Scientist: What surface does this minibinder cover on its target, a bacterial endonuclease?

Target: MFYVYVLQSLKNGRLYTGSTNNLERRLSEHNAGQSKYTKHTAPFELVYKEVYNTRVDAFKREMFLKTGKGRDEIKKLLQAAVIQW

Starting binder: MLFGMRRMLKKLKRSKRKLSPEEVERIKAIMKAAFREEIERVRRRARRKGYSRREEERDIERPLYEFLRYKREFERIVRERPQ

Predicted structure:
Amino acid sequence: MFYVYVLQSLKNGRLYTGSTNNLERRLSEHNAGQSKYTKHTAPFELVYKEVYNTRVDAFKREMFLKTGKGRDEIKKLLQAAVIQW
Amino acid sequence: MLFGMRRMLKKLKRSKRKLSPEEVERIKAIMKAAFREEIERVRRRARRKGYSRREEERDIERPLYEFLRYKREFERIVRERPQ
């Protein structure tokens, strides 16, 4: 199983997107400051995830979500999740 | 707008009062309504000022990200003191 995830920094509120085959380990690494792109903005909370059967599909999704259109989709997905809450 | 949610959540944290399932749902509805109103306010301002779609979506980010923080905080309160 491969995960595409979105984290929110509890420090500045910004969103970060990534992919992994072990979501719990990766979240722990982000929160321990062991990722150079996120170490200054820890701690984080998981706000969204998707599951994929292949690494290639998860990577393609991650790359899309990092585009301008992908960031807009994330906002729509999060707003929809609020409605369903 | 979302400032009122922060105050409400602080009061809930200090209170040891149990929250019934009905109270939990009522608070969720209040929080969702406040979020919806804030988003509508942002979109109305964008239309008045002639903002592009990109500019409007940037103005959505702050209230969205703030709401997500409050949602998680409320969920944590409910889990730690289930009623």

Colleague: It covers a helical stretch from Arg71 to Gln84, the terminal Trp85, and a neighbouring patch including Gln8, Leu10, Gly13, Leu15 and Glu45. The binder meets these with its second and third helices. All structures and outcomes here are computed, not measured.

Scientist: Taking that design as the baseline, what does R43I+Y65A do?

Colleague: Binder Arg43 grazes target Gln79, while Tyr65 lies against target Gly13, Arg14 and Leu15, its backbone hydrogen-bonding to Gln8. The mutant ranks worse. Ile43 makes no lasting contact and Ala65 only brushes Gln8. Losing the ring's packing may explain this, though neither substitution is isolated.

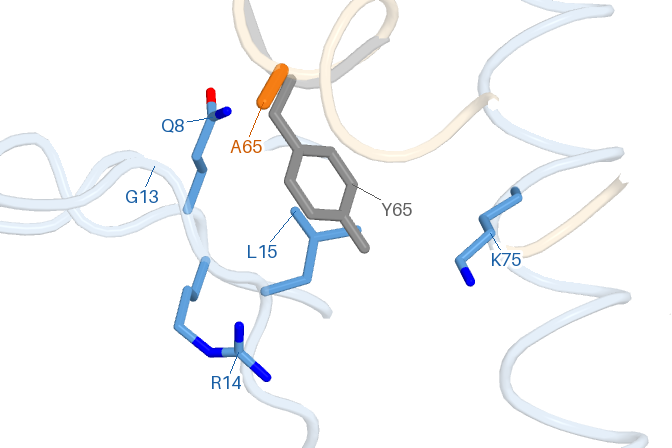
Y65A beside target Gln8, Gly13, Arg14 and Leu15, with the old side chain gray, the new orange and target residues blue. Only one of the repeated predictions is pictured each time, with dashes for its possible hydrogen bonds; the description keeps to bonds found in a majority of the models.

Scientist: And Y65H, replacing that same third-helix tyrosine?

Colleague: It is predicted to be harmless, but is not kept. Histidine still covers target Leu15 and hydrogen-bonds to the Gly13 backbone, apparently an adequate replacement.

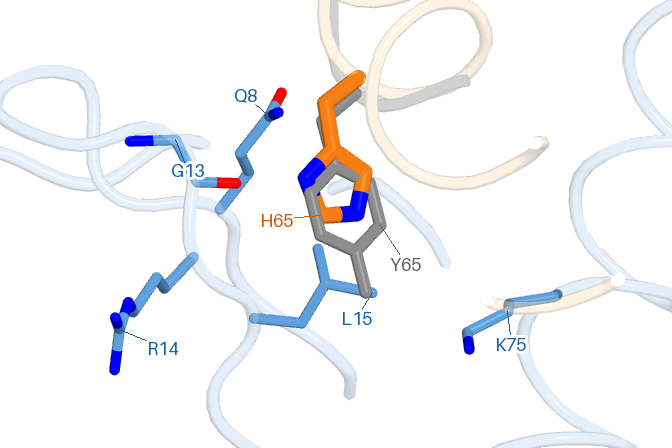
Y65H with target Gln8, Gly13 and Leu15.

Scientist: What about F74W?

Colleague: Phe74, in the binder's third helix, rests on target Trp85. The ranking hardly moves, so phenylalanine stays. Tryptophan meets the same partner, and its larger ring seems to add little.

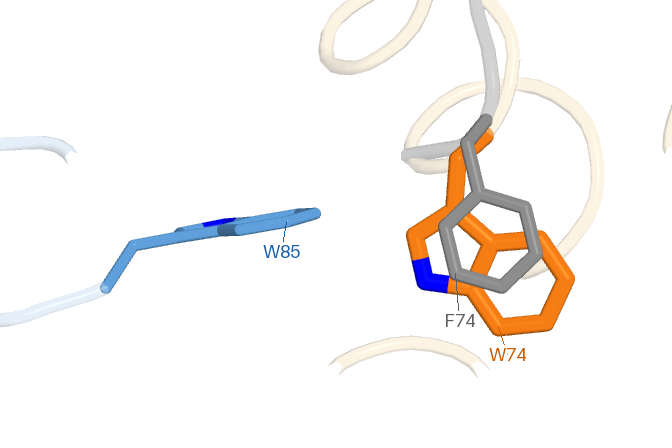
F74W with target Trp85.

Scientist: How does R36F fare?

Colleague: Arg36, in the binder's second helix, has no stable partner on the target. The substitution is predicted to boost binding and enters the baseline. Phe36 lies against target Gln79, Val82 and Ile83, probably burying nonpolar surface that arginine leaves exposed.

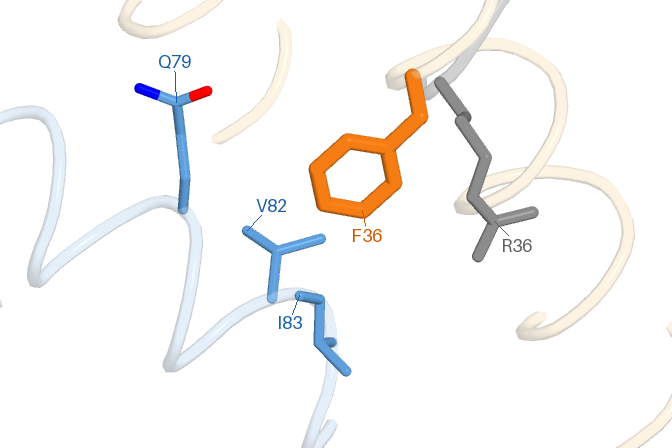
R36F with target Gln79, Val82 and Ile83.

Scientist: What happens with K71E?

Colleague: Lys71, in the binder's third helix, leans on target Trp85. This mutant ranks far worse. It has no reliable bound arrangement, so any explanation is tentative: lysine's long, positive side chain may suit the electron-rich ring better than a carboxylate does.

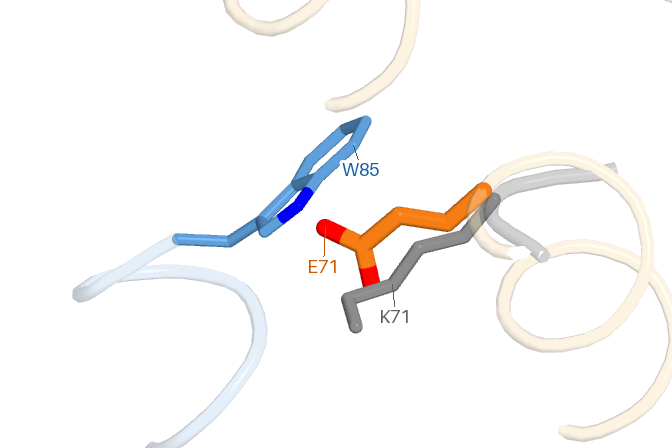
K71E laid onto the earlier design's pose, beside target Trp85.

Scientist: And K32W+F35M, in the second helix?

Colleague: Binder Lys32 touches target Ile83 and Trp85 and hydrogen-bonds to the Ile83 backbone, while Phe35 covers target Gln79 and Val82. The pair is predicted to diminish binding sharply, and no trustworthy placement emerges. Bulky tryptophan might disrupt that hydrogen bond, but the two effects cannot be separated.

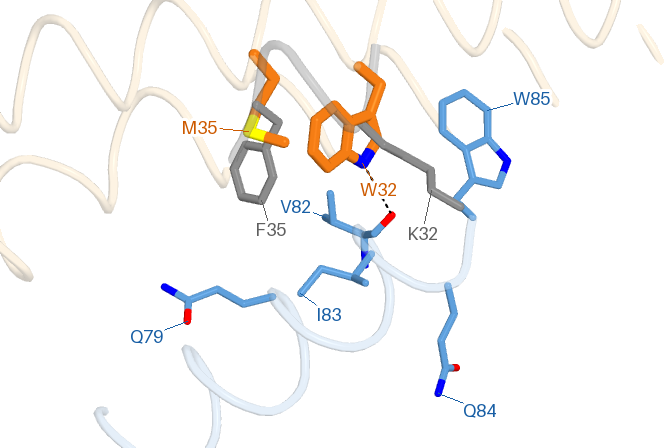
K32W+F35M with target Gln79, Val82, Ile83 and Trp85.

Scientist: What does E57R do?

Colleague: Glu57, in the binder's third helix, sits against the like-charged target Asp72, and its backbone hydrogen-bonds to target Lys75. The charge reversal ranks worse. Arg57 does form a salt bridge with Asp72, but binder Phe36 loses target Gln79 and binder Ile60 loses Lys75. That packing may outweigh the new charge pair.

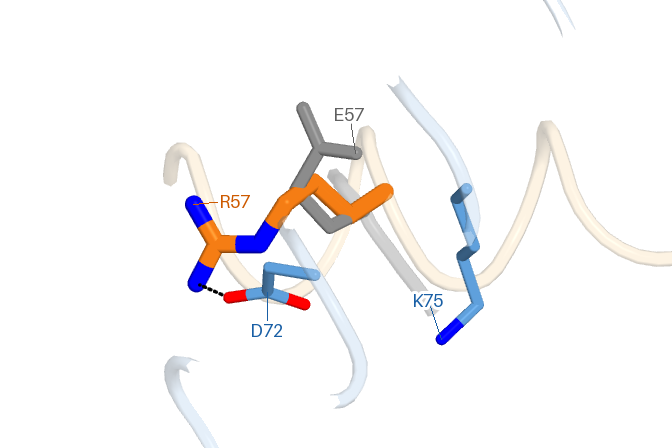
E57R with target Asp72 and Lys75.

Scientist: How about Y65L+R72H?

Colleague: In this baseline, binder Tyr65 touches target Leu15, and Arg72, along the same helix, touches target Leu10 and Glu45. Both hydrogen-bond to target Gln8. The pair is predicted to be helpful, and both carry forward. Leu65 and His72 preserve those contacts, while binder Arg69 gains target Gly13. Smaller side chains may settle more easily here, but neither can take the credit alone.

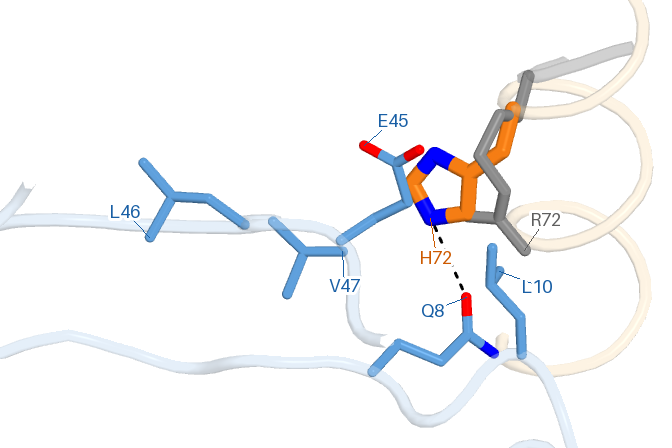
R72H with target Gln8, Leu10 and Glu45.

Scientist: What comes of E61D?

Colleague: Glu61, in the binder's third helix, now forms a salt bridge with target Arg71 and rests against Lys75. Shortening it is predicted to be harmful. Aspartate pairs with Lys75 instead, suggesting that reaching target Arg71 takes glutamate's extra carbon.

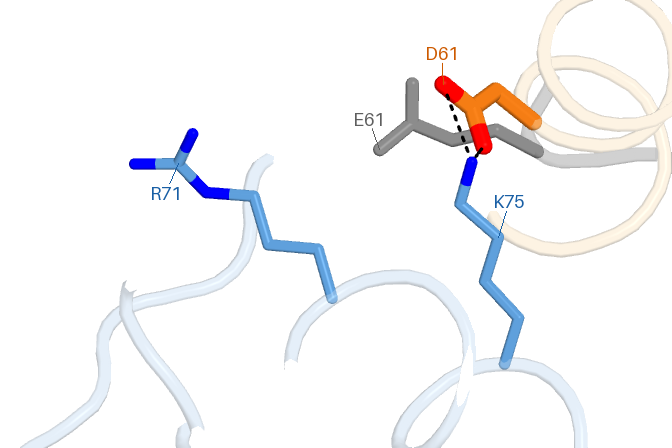
E61D with target Arg71 and Lys75.

Scientist: And K32P?

Colleague: Binder Lys32 here contacts target Val82, Ile83 and Trp85, with its hydrogen bond to the Ile83 backbone. The mutant ranks far worse. Proline still touches Val82 and Trp85 but cannot donate that bond, and it probably distorts the helix too.

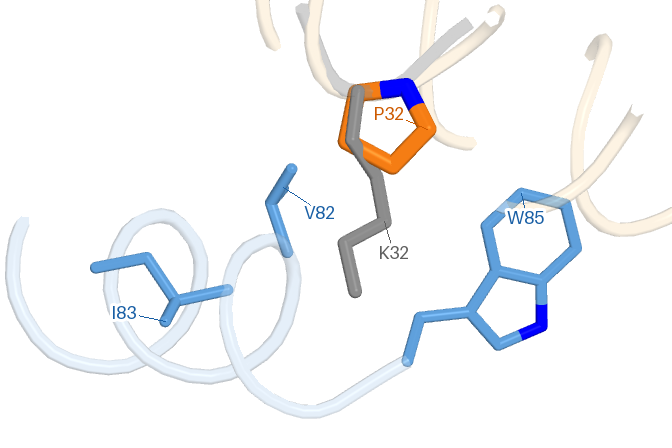
K32P with target Val82, Ile83 and Trp85.

Scientist: Where does I39K+L65E land?

Colleague: Ile39, in the binder's second helix, skims target Gln79, and Leu65 covers target Leu15. Predicted binding diminishes greatly. Lys39 gains a hydrogen bond to Gln79, while Glu65 keeps its backbone bond to target Gln8 but trades Leu15 for Gly13. A charge on this nonpolar patch is a plausible cause, although Lys39 may contribute.

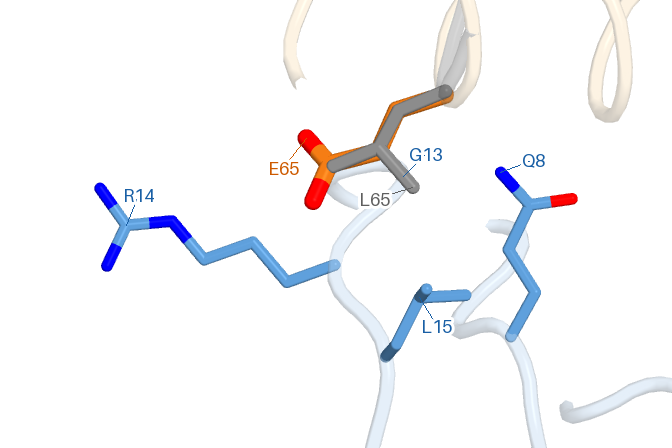
L65E with target Gln8, Gly13 and Leu15.

Scientist: What about F35L?

Colleague: Binder Phe35 spans target Gln79 and Val82. Leucine ranks about level and is not adopted. It retains only Val82, but binder Ile39 and Leu64 pick up Gln79, perhaps compensating.

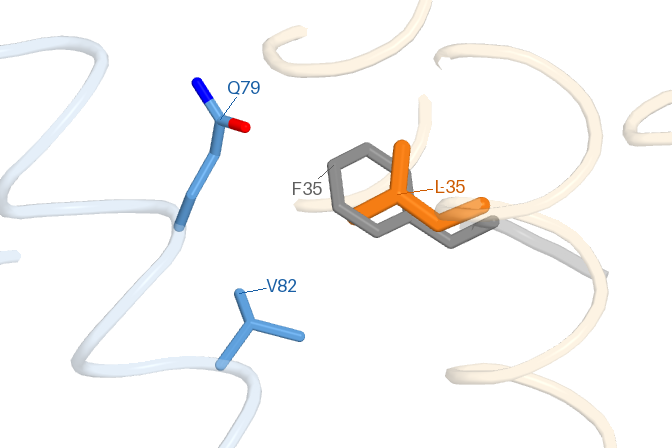
F35L with target Gln79 and Val82.

Scientist: How does K71P compare?

Colleague: It replaces the binder lysine lying against target Trp85, and is predicted to be very harmful. Proline still touches that ring, but binder Phe67 no longer does. Strain in the third helix likely disturbs the packing around it.

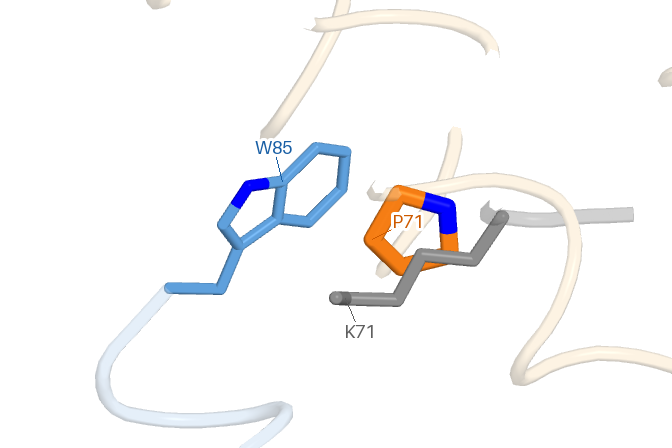
K71P with target Trp85.

Scientist: And R69M?

Colleague: Arg69, in the binder's third helix, hydrogen-bonds to the target's Leu10 backbone and touches Gly13. The mutant ranks better and becomes the baseline. Methionine gives up the hydrogen bond but nestles against target Gln8, Leu10 and Gly13, so broader packing by a flexible, uncharged chain seems worth more here.

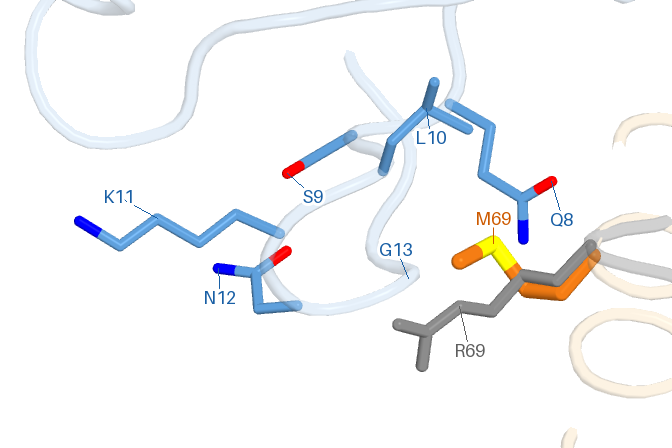
R69M with target Gln8, Leu10 and Gly13.

Scientist: What does K71E do on this baseline?

Colleague: Binder Lys71 still rests on target Trp85, and glutamate again ranks far worse, with no dependable placement. The gains on the neighbouring patch apparently cannot offset it.

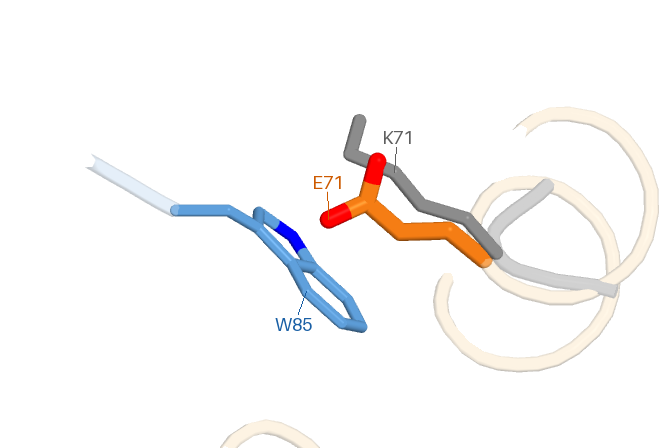
K71E overlaid on the earlier design's pose, with target Trp85.

Scientist: What happens with K32H?

Colleague: Binder Lys32 lies across target Val82, Ile83 and Trp85, bonded to the Ile83 backbone. Histidine is predicted to diminish binding. It hydrogen-bonds to the Val82 backbone instead and loses the packing, which suggests lysine's length matters.

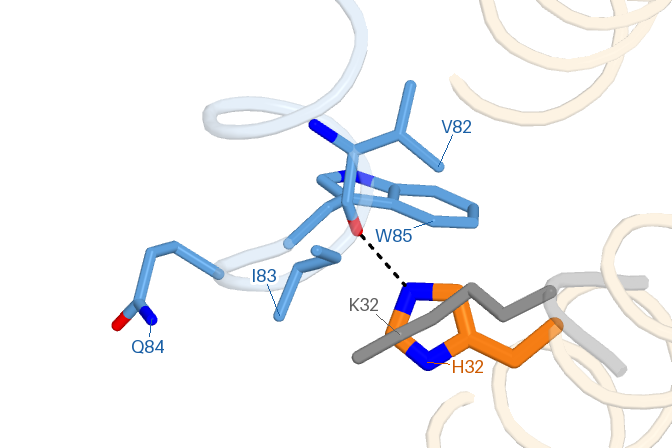
K32H with target Val82, Ile83 and Trp85.

Scientist: And L68I?

Colleague: Leu68, in the binder's third helix, only brushes target Gln8, Leu78 and Val82. The mutant ranks far worse. Ile68 gains target Val47, while binder His72 moves onto Val47 too, losing target Leu10 and its hydrogen bond to Gln8. Branching near the backbone may shift the helix, though the contacts do not fully explain so large a drop.

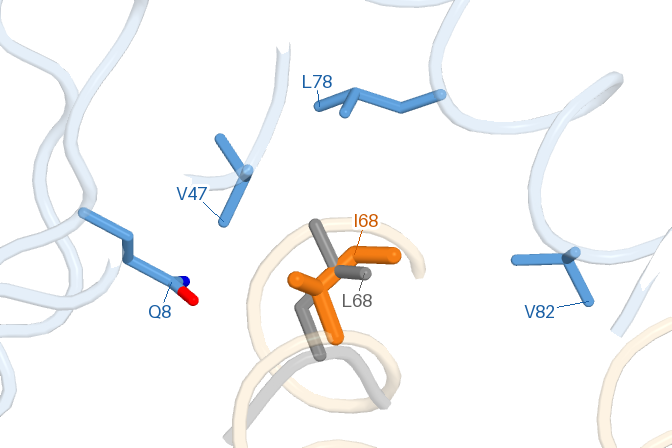
L68I with target Gln8, Val47, Leu78 and Val82.

Scientist: Which design is best overall?

Colleague: The one carrying R36F+Y65L+R69M+R72H. It ranks far better than the start, and its interface is predicted with confidence.

Its sequence is: MLFGMRRMLKKLKRSKRKLSPEEVERIKAIMKAAFFEEIERVRRRARRKGYSRREEERDIERPLLEFLMYKHEFERIVRERPQ

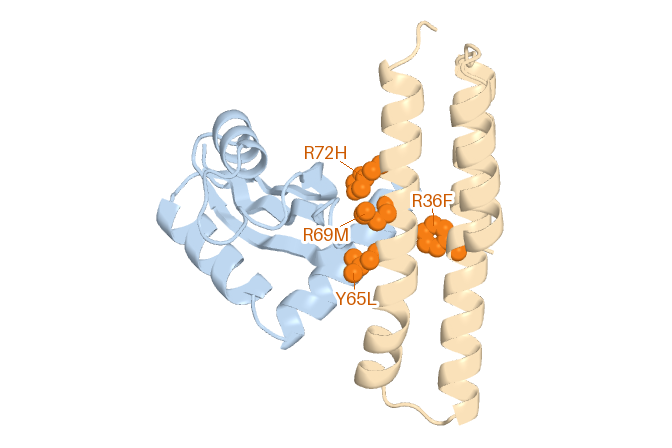
The final complex, with the target pale blue, the binder pale orange and side chains that differ from the start as orange spheres.

Scientist: So what does this target want from a binder?

Colleague: The predictions favor surrounding target Trp85 with binder Lys28, Met31, Lys32, Phe67, Lys71, Phe74 and Glu75. Lysine is preferred at 71, and at 32, where it also reaches the target's Ile83 backbone. Target Val82 and Ile83 suit hydrophobic cover from binder Phe35 and Phe36, with leucine tolerated at 35.

Over the neighbouring patch, they favor binder methionine at 69, leucine at 68, and a sizeable uncharged residue at 65, best seen as Leu65 together with His72. Against the target helix, they favor keeping binder Glu57 and Glu61.

They argue against proline at binder positions 32 and 71, negative charge at 71 and possibly 65, and giving up packing to gain a salt bridge.